The target was a YgjP-like metallopeptidase domain-containing protein from Bacillota.

Target sequence: MTNQLEDLQINIIYSKRKTISIELRMDELIVRAPKGMSRYEINKFLSEKQSWIEKHLAKLQEQRSALEQLPPFTMDEIRKLAAQALISIPEKVKKYAPIVGVSYGRITIRNQRSRWGSCSGKGNLNFNCLLMLFPDDVIDYVVVHELCHRKYMNHSADFYAEVERVFPEYRRCQKWLKENGWVYISRLP

Starting nanobody, numbered sequentially along the chain: QVQLVESGGGLVQPGGSLRLSCVDSRSGIFRIRWNWYRQAPGKERELVAALIRGVITNYADSVKGRFTISRDNAKNTVYLQMRDLKPEDTAVYYCNLIIPLEGGGNPWGQGTQVTVSS

Every structure and outcome described here came from a model's prediction, and none from an experiment.

The first variant carried p.Gly28Thr, p.Phe30Thr and p.Ile32Tyr in CDR1, and was predicted to bind far less readily than its parent, the starting design. In the parent, Gly28 had only grazed the target, Ile32 had rested on target Leu8, and Phe30 had lain against target Leu8, Ile10, Leu46, Ser47, Gln50 and Ile53. The variant could not be placed with confidence. Losing the ring from that largely hydrophobic patch was a plausible cause, although three mutations shared the result.

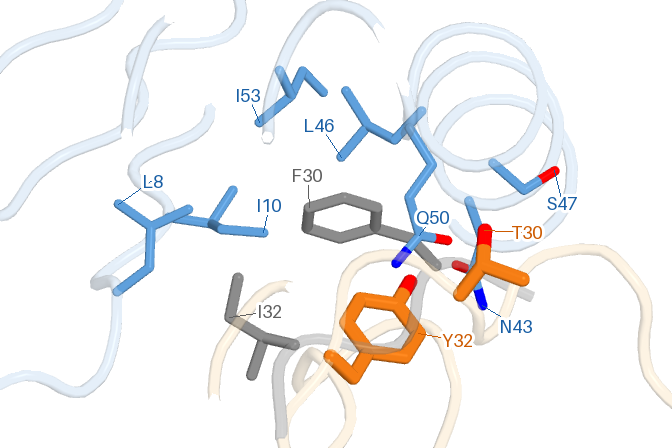
Binder p.Phe30Thr and p.Ile32Tyr, laid onto the parent's pose near target Leu8, Ile10 and Leu46, with old side chains gray, new ones orange and target residues blue. These views use one predicted model apiece and draw its polar contacts as dashes; a bond that most other predictions lack is treated as absent in the text.

Following p.Pro100Phe in CDR3, predicted affinity was roughly maintained. Proline had packed against target Ile10, whereas phenylalanine also reached Ile12, Arg39, Ile42, Asn43 and Leu46, and made a backbone hydrogen bond to Arg39. However, the binder's Leu101 lost Ile10 and Ile42, so the ring may partly have taken over its neighbour's job. The parent stayed.

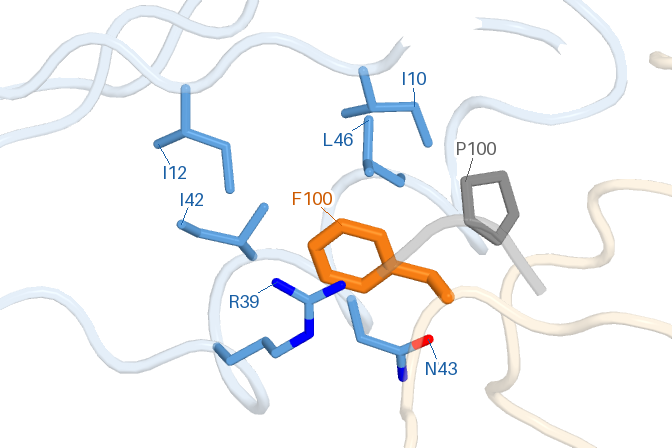
Binder p.Pro100Phe with target Ile10, Ile12, Arg39, Ile42, Asn43 and Leu46.

All told, the p.Asn58Asp variant was predicted to bind more strongly, and it became the parent. This CDR2 position went from brushing target Met1 to packing against it, while the binder's Phe30 lost target Leu8. Those small changes did not clearly explain the gain.

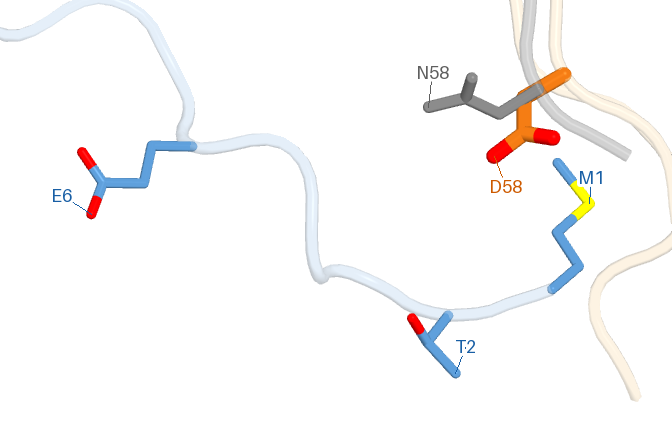
Binder p.Asn58Asp with target Met1, Thr2 and Glu6.

With p.Ile29Tyr, p.Arg53Leu and p.Pro100Phe adopted together, the target was expected to be held more tightly, and all three were carried forward. Position 29 made only glancing contact either way. In CDR2, Arg53 had hydrogen-bonded to the backbone of target Glu6 and packed on Leu57; leucine gave up the bond but touched both Leu8 and Leu57, a natural setting for a nonpolar side chain. Phe100 made the same broad contacts as before, and the pose shifted. Since Phe100 alone had been neutral, Leu53 was an attractive explanation, but it was never tested alone.

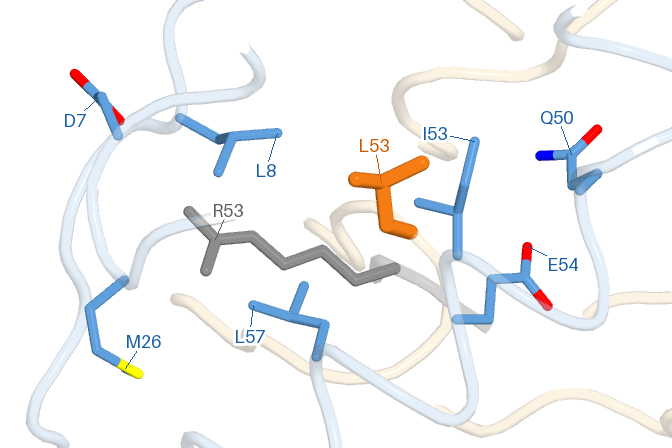
Binder p.Arg53Leu with target residues including Leu8, Ile53 and Leu57.

Next came p.Leu101Arg in CDR3, and the computed verdict was destabilizing for binding. Leucine had packed against target Arg39, Tyr40 and Asn43, whereas arginine merely skimmed Arg39. The lost packing was the likely cost, perhaps compounded by bringing two positive charges together. Leu101 was kept.

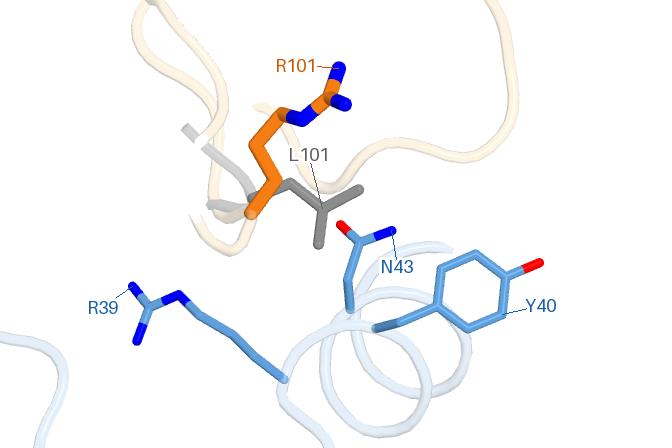
Binder p.Leu101Arg with target Arg39, Tyr40 and Asn43.

Predicted affinity following p.Leu53Met, p.Phe100Leu and p.Leu101Asp turned out much lower. Met53 preserved the contacts with target Leu8 and Leu57, but Leu100 packed only on Asn43, and Asp101 scarcely reached that same residue. A new salt bridge from binder Lys75 to target Glu54 did not compensate. With either charge at 101 losing contact, CDR3 seemed to depend on nonpolar bulk, and the parent stood.

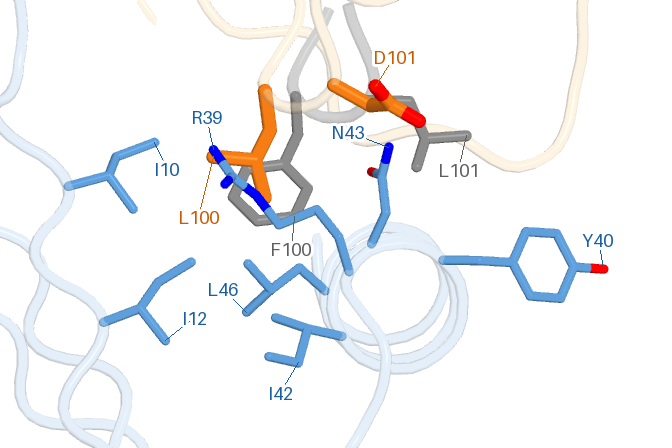
Binder p.Phe100Leu and p.Leu101Asp with target residues including Ile10, Arg39, Tyr40 and Asn43.

Carrying p.Phe30Tyr, p.Thr57Val and p.Tyr59Phe, the binder was modelled to bind less readily, and was set aside. Tyr30 kept target Ile10, Leu46 and Gln50 but lost Leu29, Ser47 and Ile53. The pose moved, and binder Arg31 lost its backbone hydrogen bond to target Gln50. The two CDR2 mutations removed only faint contacts, with target Leu5 and Asn3. The added hydroxyl at 30 may have fitted poorly in the hydrophobic patch, though its effect was not isolated.

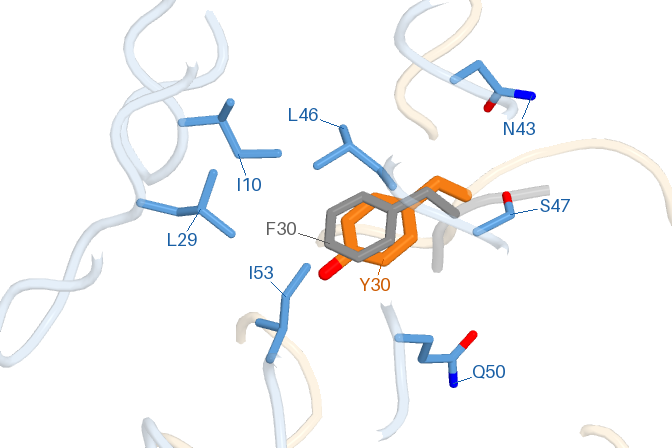
Binder p.Phe30Tyr with target residues including Leu29, Leu46, Gln50 and Ile53.

After p.Ile52Val, p.Val55Pro and p.Phe100His, predicted affinity fell sharply against the parent, and no reliable pose emerged. Ile52 had been marginal, but Val55 had packed on target Leu57, Ala58 and Gln61, and Phe100 had covered a wide surface. Proline could have distorted CDR2, and histidine could have been too polar for Phe100's site. None of the mutations was retained.

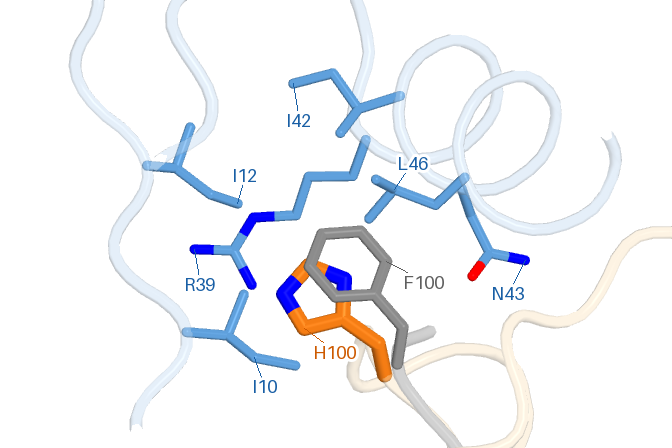
Binder p.Phe100His with target residues including Ile10, Ile12, Ile42 and Leu46.

Overall, the p.Phe30Pro variant was predicted to bind far more weakly, and it too lacked a trustworthy pose. Phe30 had packed along target Leu46, Ser47, Gln50 and Ile53, reached strand residues Ile10 and Leu29, and made a backbone hydrogen bond to Asn43. Proline probably could not span that surface, and might also have bent the loop. Phenylalanine stayed.

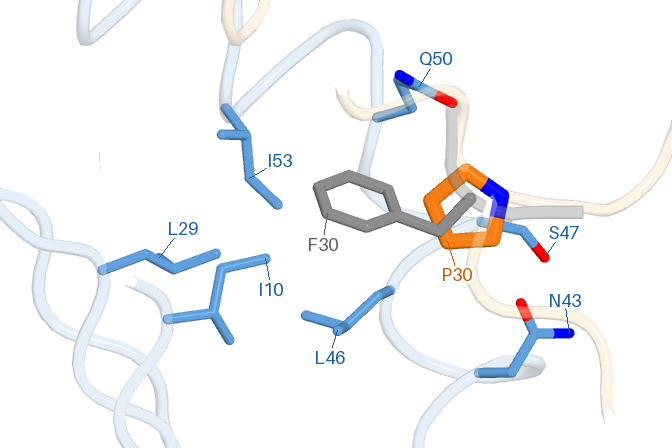
Binder p.Phe30Pro, laid onto the parent's pose, with target residues including Ile10, Leu29, Leu46 and Ile53.

Once p.Tyr29Ile, p.Asp58Asn and p.Asn106Ser were introduced, the target was expected to be held more tightly, and this variant became the parent. The first two mutations restored starting residues. Position 29 remained peripheral, position 58 went from packing on target Leu5 to grazing Leu5 and Asp7, and position 106 in CDR3 had no lasting contact either way. The contacts offered no explanation, and the earlier benefit of Asp58 may have depended on its background.

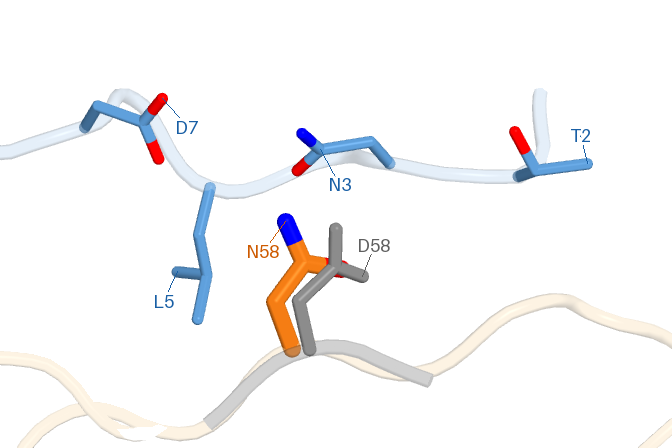
Binder p.Asp58Asn with target Thr2, Asn3, Leu5 and Asp7.

For p.Leu53Ala, p.Tyr59Met and p.Phe100Leu, the prediction was weakened binding, so the parent was kept. Ala53 barely reached target Leu8 and Leu57. Leu100 held Ile10, Ile42, Asn43 and the backbone bond to Arg39, but lost Ile12 and Leu46. Position 59 stayed off the interface. Two smaller side chains covering less hydrophobic surface plausibly accounted for the decline, in unknown shares.

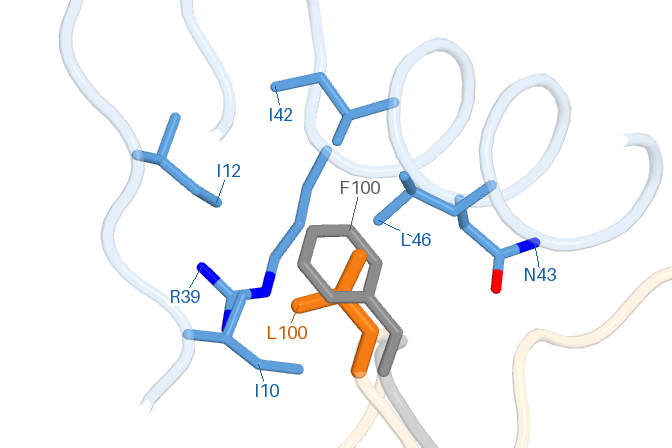
Binder p.Phe100Leu with target residues including Ile10, Ile12, Ile42 and Leu46.

Computed affinity with p.Ile29Lys, p.Ile52Phe and p.Asn58Thr came out far lower, and the variant was dropped. Lys29 remained peripheral, and Thr58 lost touch with the target. Phe52 now packed on target Leu8, while binder Leu53 lost that residue and Phe30 lost target Ser47. The new ring may have crowded its neighbour, but the contacts hardly explained so large a fall.

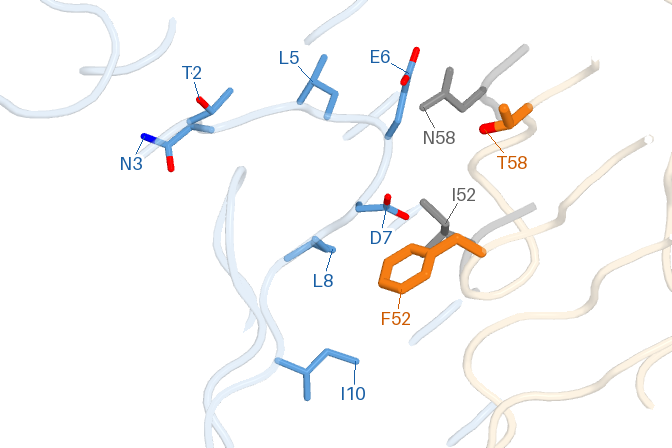
Binder p.Ile52Phe and p.Asn58Thr with target residues including Leu5, Asp7 and Leu8.

Bearing p.Phe30Thr alone, the binder was predicted to bind much less readily. Threonine added hydrogen bonds to target Asn43 and the backbone of Ser47, but of the ring's packing partners it kept only Leu46, losing Leu29, Ser47, Gln50 and Ile53. Binder Arg31 also lost its bond to Gln50. New polar contacts apparently could not replace the aromatic packing, and Phe30 remained.

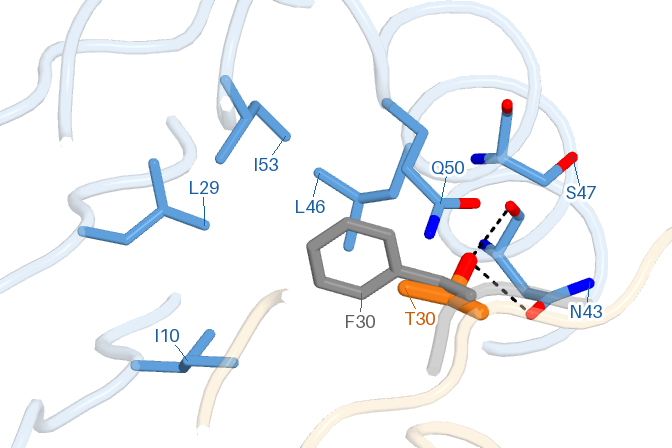
Binder p.Phe30Thr with target residues including Asn43, Leu46, Ser47 and Ile53.

Modelled affinity following p.Asn58Gln was about the same, and the parent was retained. Asparagine had only brushed target Leu5 and Asp7, whereas the longer glutamine hydrogen-bonded to Asp7. A bond at the edge of an interface competes with water, which may be why it added so little.

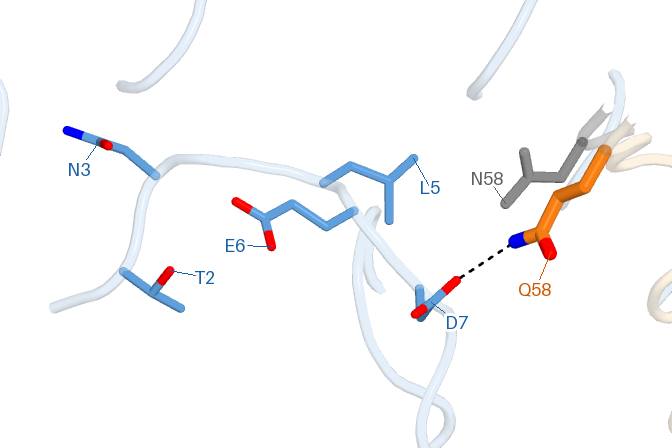
Binder p.Asn58Gln with target residues including Leu5 and Asp7.

Taken together, p.Phe30Ile, p.Arg31Ser and p.Ile56Phe were predicted to weaken binding greatly, leaving no dependable pose. In the parent, Phe30 had filled its usual site, Arg31 had made a backbone bond to target Gln50, and Ile56 had packed on target Leu57. The result fitted the idea that position 30 needed phenylalanine's shape as well as hydrophobicity, although the other mutations could have contributed.

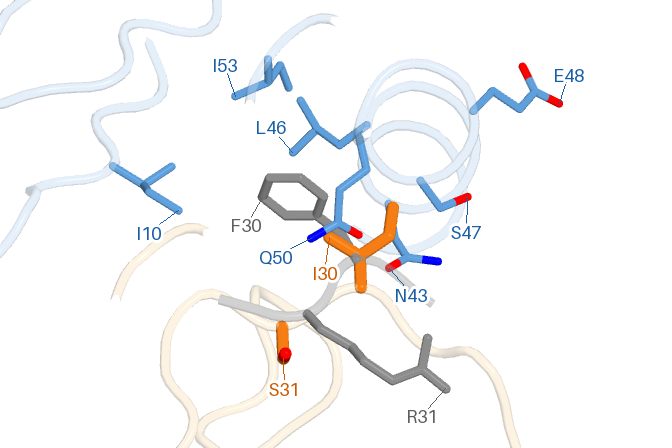
Binder p.Phe30Ile and p.Arg31Ser, laid onto the parent's pose, with target residues including Leu46, Gln50 and Ile53.

The best design was therefore that parent, which differed from the start by p.Arg53Leu, p.Pro100Phe and p.Asn106Ser. It was predicted to bind far better than the starting nanobody, with a confidently modelled interface.

Final sequence: QVQLVESGGGLVQPGGSLRLSCVDSRSGIFRIRWNWYRQAPGKERELVAALILGVITNYADSVKGRFTISRDNAKNTVYLQMRDLKPEDTAVYYCNLIIFLEGGGSPWGQGTQVTVSS

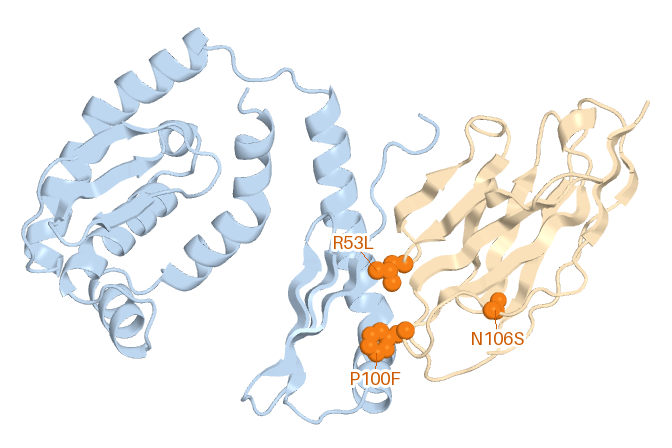
The final complex, with the target pale blue, the binder pale orange and side chains that differ from the start as orange spheres.

What the predictions favored against this target was nonpolar coverage from all three loops. In CDR1, that meant Phe30 against target Leu29, Leu46 and Ile53, with Ile32 on target Ile10. In CDR2, it meant a leucine-sized side chain at 53 against target Leu8 and Leu57, supported by binder Val55 and Ile56. In CDR3, it meant Phe100 over target Ile10, Ile12, Ile42 and Leu46, beside an uncharged Leu101 on target Arg39, Tyr40 and Asn43. Backbone hydrogen bonds to target Arg39, Asn43 and Gln50 completed the interface, along with salt bridges from binder Arg33 and Arg71 to target Asp7 and Glu54, which were never tested by mutation.

The predictions argued most firmly against replacing Phe30 or putting arginine at 101. Less directly, they disfavored aspartate at 101, alanine at 53, leucine or histidine in place of Phe100, and adding hydrogen bonds at the expense of hydrophobic packing.